# Mutating a nanobody against an ArsR-family regulator

The target was a DNA-binding transcriptional regulator of the ArsR family, from Rhodobacterales. Its binding site spanned helices and neighbouring strands, mixing hydrophobic, polar and charged side chains.

Target sequence: MTTRIDTAPEDTETDAVFAALAHTSRRRMLDHVRDTPGITVGALAAKFDTSRITVLNHLSVLTDAGLILSEKDGRTRKLFLNAAPMHAIQRRWIDAYGAYWAEQTLTLKDLAEAAFYSSNKDQTS

Starting nanobody: QVQLVESGGGLVQAGGSLRLSCAASGSDYRIKIFGWYRQAPGKQRELVAAINKYGFTDYADSVKGRFTLSRDNAKNTVYLQMNSLKPEDTAVYYCNVDMDEQYWGQGTQVTVSS

The predicted pose of the binder on its target:
Amino acid sequence: MTTRIDTAPEDTETDAVFAALAHTSRRRMLDHVRDTPGITVGALAAKFDTSRITVLNHLSVLTDAGLILSEKDGRTRKLFLNAAPMHAIQRRWIDAYGAYWAEQTLTLKDLAEAAFYSSNKDQTS
Amino acid sequence: QVQLVESGGGLVQAGGSLRLSCAASGSDYRIKIFGWYRQAPGKQRELVAAINKYGFTDYADSVKGRFTLSRDNAKNTVYLQMNSLKPEDTAVYYCNVDMDEQYWGQGTQVTVSS
């Protein structure tokens, strides 16, 4: 029986990231946190023309998705962007598409031999 | 069916402190947001402070630095520590939960004398 220890990505975690990003205000909140690391909740809320309670709900969604980290500093909380979930999506979907297209191009031409030789370099022993 | 019980109000001299609490009961679900509102005679009810499930808080400008909101998720209870009280803080303080449903407590009177 073959063990599949590396074949189950965190699809629930990925779904939460995409759901969190599927809202204009939440994307703007991430932009502000990226541009001002350590921005307080109050300062962030002041940038939006919606209720402050709505902002707190959006922050809960972003934090559930792992996109925002917080640090308590006395009576306030400072917010920081966690880029790791988006970076994982980039590596899985965008970077992999780039490699896929490069291999398809080399396969369609004699350059496919160049790709095979490059991939076999570590197996010259 | 959530029931809210506010407590901790009273009469205090200016510069004094009070601690309000709001306990939620009657539901198994975790409260997403607690809010404290206040209403002085002849004025509209205004948001004083709110806190989400991660402890993220936001305060009205008039109370920043003087009031601190915290919550105990295990008890479904929120606490409003009010320091450096001023006569203009005199109002009935109401606890509210969740944005989509209007669950309000009965209110607790806070009176700050000169």

All structures and changes in binding described here were computed, not measured. Numbering runs sequentially along each chain, without an antibody scheme. Mutations were always in the binder, and each trial was compared with its parent, the best design up to that point.

## Trial 1: I33M/D58Y

In CDR1, I33 packed against target I53, L56 and N57; in CDR2, D58 formed a salt bridge with target R52. With I33M/D58Y, the modelled complex seemed far more loosely bound. No reliable pose emerged, and neither mutation could be blamed individually.

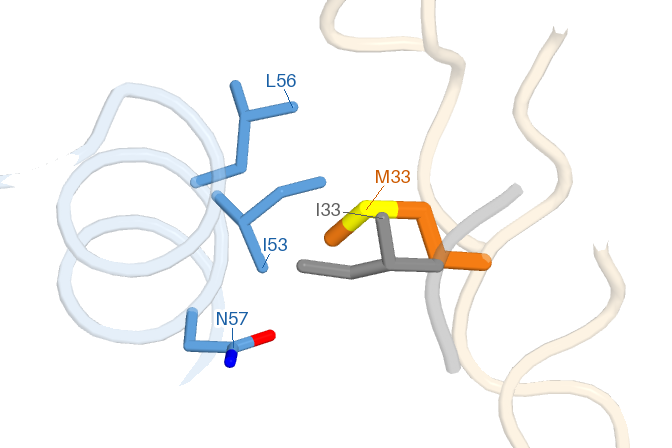
I33M beside target I53, L56 and N57, with the old side chain gray, the new one orange and target residues blue. Here and below, any dashes link polar atoms that lie close in one sampled model; the description keeps to bonds found in a majority of the models.

## Trial 2: F56A

F56, in CDR2, lay against target V41, L59, S70, R77 and L79. The prediction classed F56A as strongly affinity-reducing. The binder could not be placed confidently, probably because alanine left this largely hydrophobic patch uncovered.

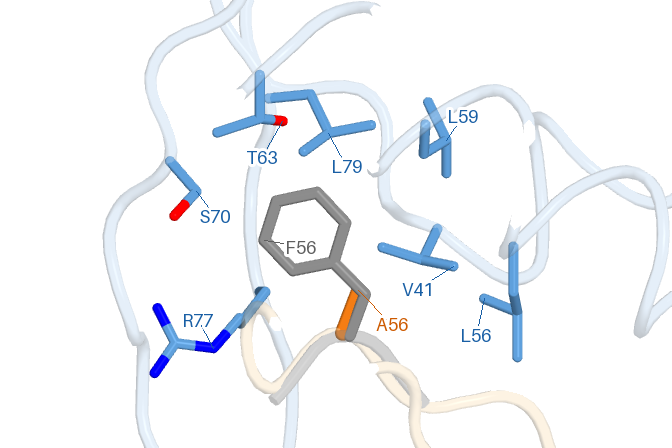
F56A overlaid on the parent's pose, near target V41, L59 and L79.

## Trial 3: F56Y

F56Y added a hydroxyl to the ring covering that patch. The binder was predicted to bind better, and this variant became the parent. Y56 kept the earlier packing while touching and hydrogen-bonding to target T63, and binder T68 gained packing against target R75. Reaching T63 plausibly improved the fit.

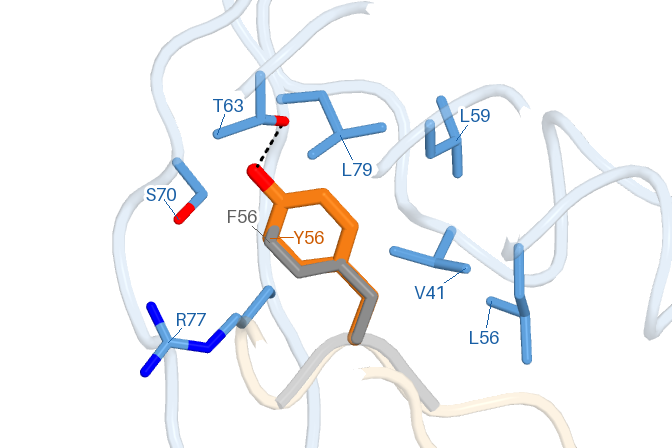
F56Y among target V41, L59, T63 and L79.

## Trial 4: K32N

K32, in CDR1, only grazed target N57. Under K32N, the computed interaction was favoured, and the mutation was carried forward. N32 hydrogen-bonded to target N57 and S60, suggesting that a short amide suited this polar helix surface. Elsewhere, the binder's Y59 backbone gained a hydrogen bond to target R52, while binder T68 lost its bond to target R75.

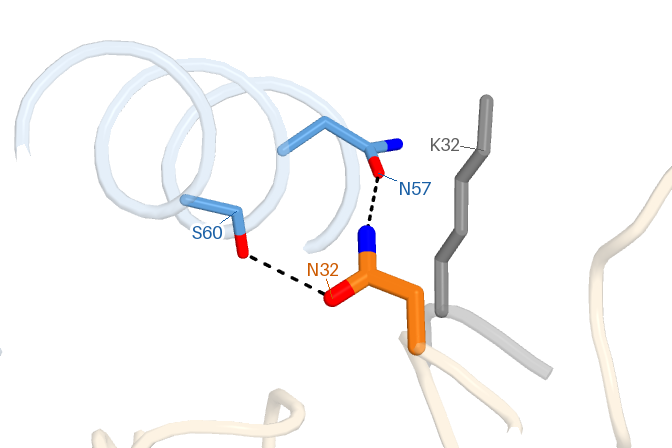
K32N beside target N57 and S60.

## Trial 5: N52E/Y56L

N52, in CDR2, hydrogen-bonded to the target's S60 and L56 backbone, while Y56 covered the hydrophobic patch. N52E/Y56L was predicted to be highly unfavourable. E52 still bonded to S60 but lost the backbone bond, and the new leucine missed target T63 and S70. Binder Y54 also lost contacts. Either mutation could have been responsible.

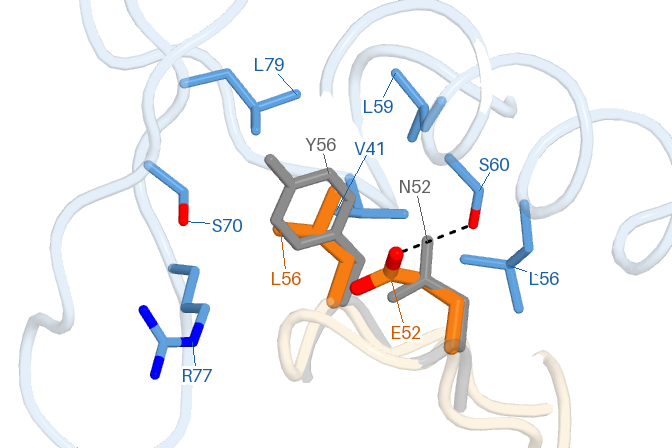
N52E/Y56L near target V41, L56, L59 and S60.

## Trial 6: N32D/Y59M

N32 bonded to target N57 and S60, and the backbone of Y59, in CDR2, to target R52. With N32D/Y59M, predicted binding came out much weaker than the parent's. M59 preserved the backbone bond, but D32 lost N57. Binder D61 also lost a salt bridge to R52, although binder K64 no longer sat near that like charge. The lost bonds may have mattered, but neither mutation was tested alone.

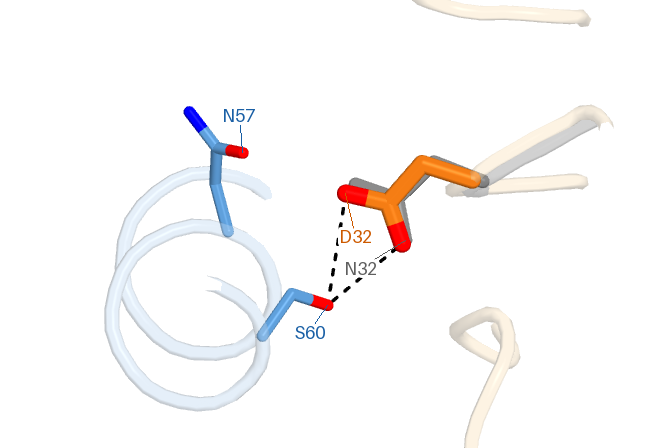
N32D beside target N57 and S60.

## Trial 7: D58W

D58 both packed against target R52 and paired with its charge. With D58W, the modelled complex seemed much more loosely bound. There was no dependable pose, but losing the salt bridge was a plausible cause.

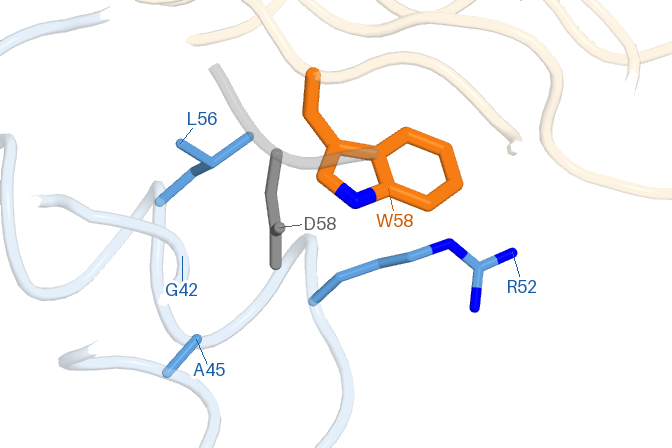
D58W near target G42, A45, R52 and L56.

## Trial 8: N52D

N52D put an acid in place of the amide that bonded to the target's S60 and L56 backbone. It was classed as sharply reducing predicted affinity and gave no reliable pose. Aspartate matches asparagine in size but cannot donate a side-chain hydrogen bond, which the backbone contact probably required.

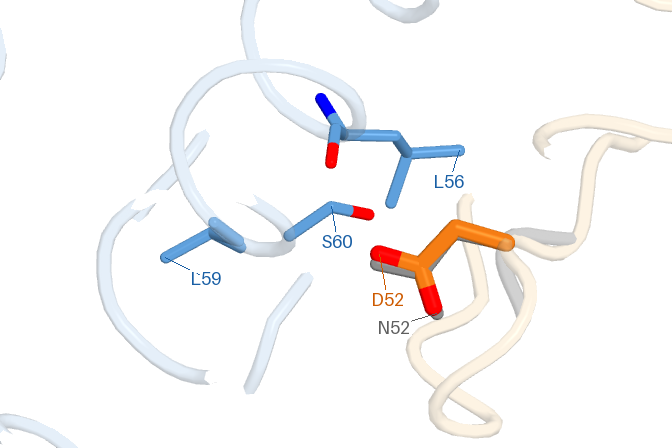
N52D overlaid on the parent's pose, near target L56, L59 and S60.

## Trial 9: N32H

N32H replaced the amide linking target N57 and S60 with a ring. The binder was expected to bind far worse. H32 made no consistent target contact, perhaps because the ring could not reproduce asparagine's hydrogen-bonding geometry.

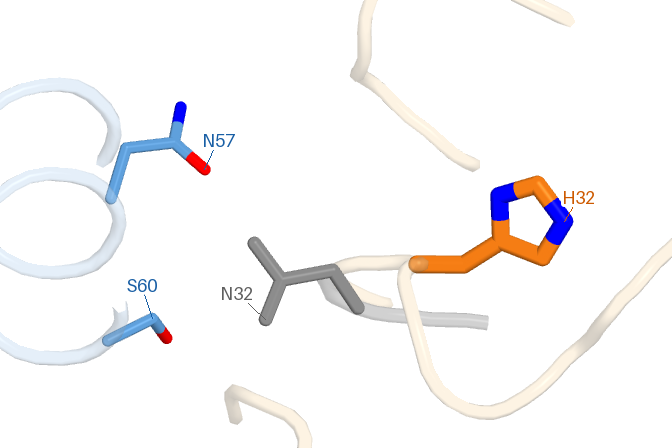
N32H beside target N57 and S60.

## Trial 10: N52M

N52M placed a longer, nonpolar side chain where asparagine had bonded to target L56 and S60. Under this variant, the computed interaction was heavily disfavoured. The pose was uncertain, but methionine's inability to replace those bonds offered a likely explanation.

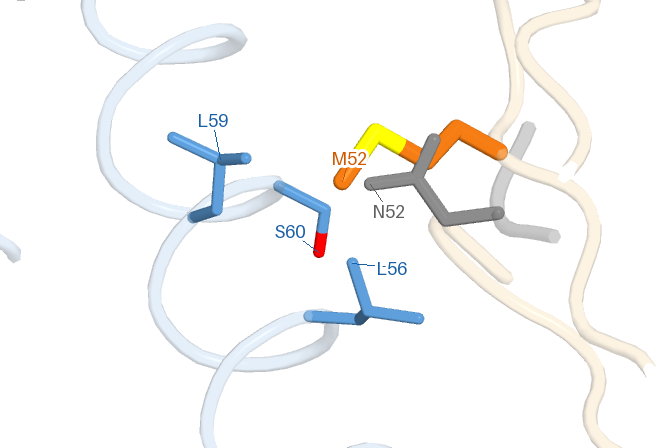
N52M near target L56, L59 and S60.

## Trial 11: N32H/N52Y

N32H/N52Y changed both asparagines that bonded to target S60. The pair was predicted to be very unfavourable, and no trustworthy pose emerged. N32H had already been damaging alone, so tyrosine's contribution remained unknown.

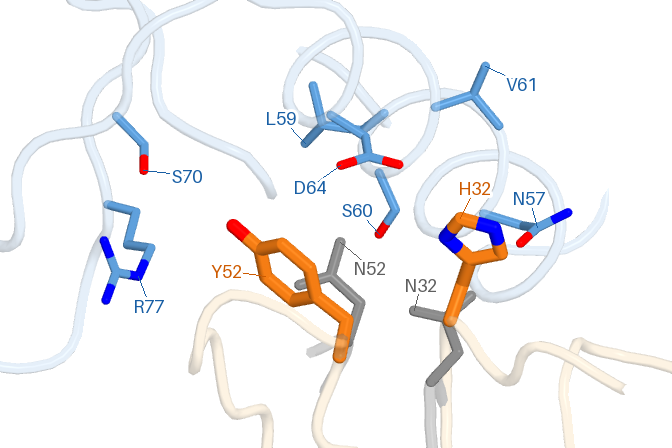
N32H/N52Y near target N57, L59, S60 and D64.

## Trial 12: I33H/N52Y

I33 rested on target I53, L56 and N57, along the helix to which N52 bonded. With I33H/N52Y, computed binding came out far weaker than the parent's. Rings might have crowded this helix, but there was no reliable pose to confirm it, and their effects could not be separated.

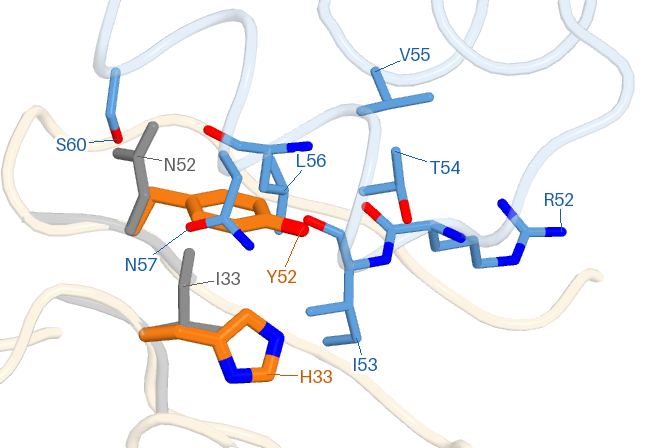
I33H/N52Y overlaid on the parent's pose, near target I53, L56, N57 and S60.

## Trial 13: A50I

A50, in CDR2, lightly brushed target I53 and L56. With A50I, the predicted complex seemed far more loosely bound. Its arrangement was uncertain; there may have been too little room for a branched side chain.

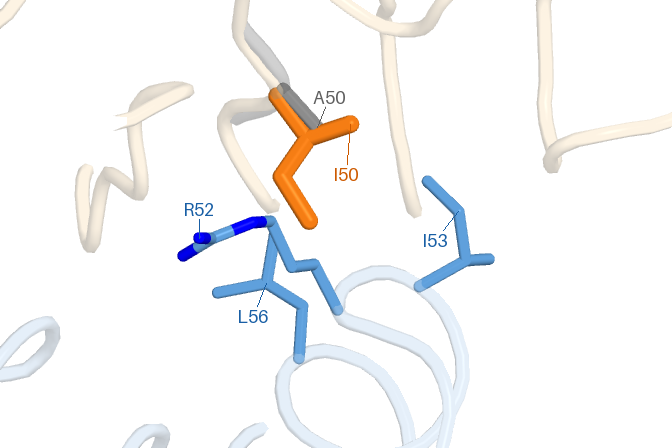
A50I overlaid on the parent's pose, near target R52, I53 and L56.

## Trial 14: G55E/D58W

G55, in CDR2, scarcely reached target R77, while D58 paired with target R52. The prediction classed G55E/D58W as affinity-enhancing, and both mutations were carried forward. E55 formed a salt bridge with R77, and W58 packed against R52. That arginine lost its bonds to binder Y59 and D61, along with its proximity to the like-charged binder K64.

D58W alone had fared badly on the same parent, so G55E made the difference, perhaps by supplying a replacement charge anchor. Without a trial of G55E alone, it remained unclear whether tryptophan added anything.

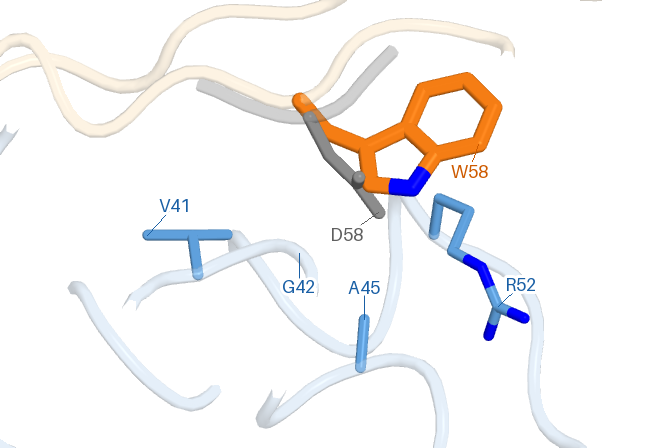
D58W near target V41, G42, A45 and R52.

## Trial 15: Y56M

Y56 covered the hydrophobic patch and hydrogen-bonded to target T63. With Y56M, the binder was expected to bind about equally well, so the parent was kept. M56 packed against target V41, L59, T63 and L79, and the binder's E55 backbone gained a hydrogen bond to target R77. Nonpolar packing that reached T63 apparently sufficed here, without a ring or hydroxyl.

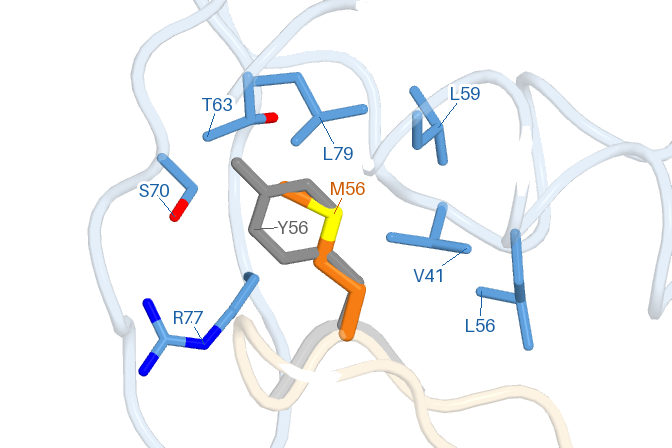
Y56M among target V41, L59, T63 and L79.

## Trial 16: Y56E

Y56E replaced the ring on that same patch with a charged side chain. The modelled interaction was disfavoured. E56 retained the bond to target T63 but lost packing against V41, T63 and R77. Binder N52 lost its bond to target S60, although the E55 backbone gained one to R77. A carboxylate probably suited these nonpolar surroundings poorly.

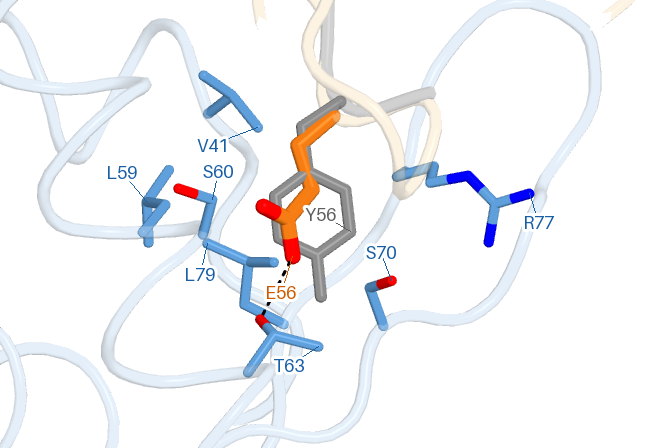
Y56E among target V41, L59, T63, S70 and L79.

## Trial 17: D98E

D98, in CDR3, leaned against target I53. D98E had essentially no predicted effect, and the parent stayed. E98 only skimmed I53, suggesting that this contact contributed little.

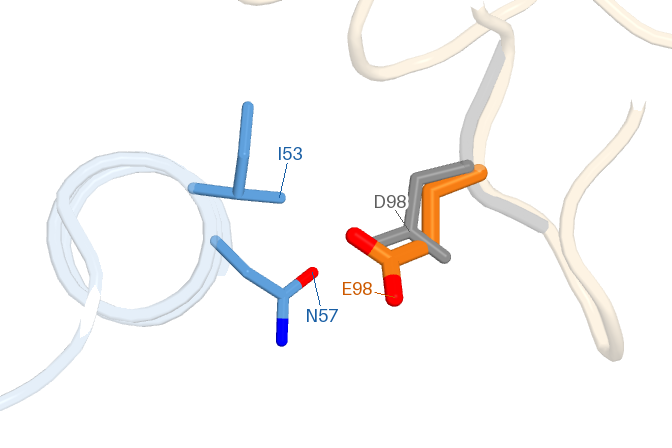
D98E near target I53 and N57.

## Trial 18: Y54A

Y54, in CDR2, lay across target S60, T63 and D64 and hydrogen-bonded to D64. With Y54A, predicted binding came out much weaker than the parent's. A54 made only glancing contact with target T63 and R77. New packing between binder N52 and target L56 apparently could not replace the lost ring and hydrogen bond.

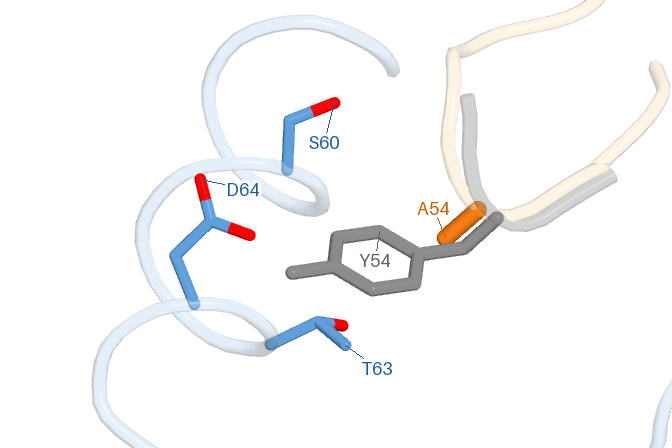
Y54A beside target S60, T63 and D64.

## The final design

The best design carried K32N/G55E/F56Y/D58W. It had a confidently modelled interface and was predicted to bind far better than the starting nanobody.

Final sequence: QVQLVESGGGLVQAGGSLRLSCAASGSDYRINIFGWYRQAPGKQRELVAAINKYEYTWYADSVKGRFTLSRDNAKNTVYLQMNSLKPEDTAVYYCNVDMDEQYWGQGTQVTVSS

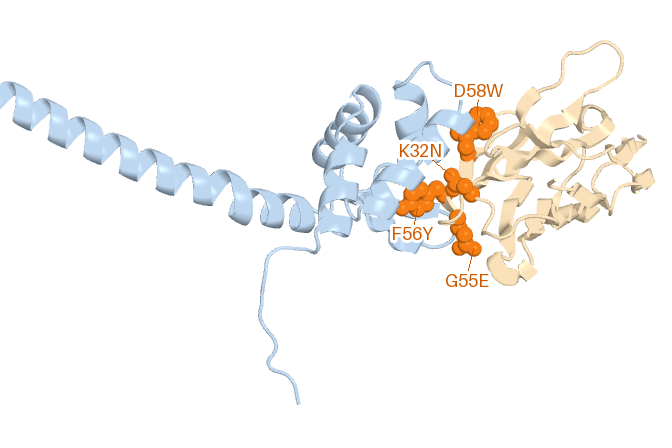
The final complex, with the target pale blue, the binder pale orange and the side chains changed from the start as orange spheres.

## What this target wanted from a binder

The predictions favoured an interface built mainly on CDR2, with support from CDR1. Around target S60, they preferred short, neutral amides at binder positions 32 and 52, with tyrosine at 54 reaching target D64. Binder position 56 needed a sizeable, mostly nonpolar side chain, tyrosine or methionine, covering target V41, L59 and L79 and extending to T63.

They also favoured an acid facing a target arginine: binder D58 with R52, or binder E55 with R77. Binder I33 and L47 packed against target I53, and binder K53 paired with target D64, but none was tested individually.

The changes to avoid, according to these predictions, were alanine at 54 or 56, an acid at 52 or 56, methionine at 52, histidine at 32, isoleucine at 50, and tryptophan at 58 without glutamate at 55.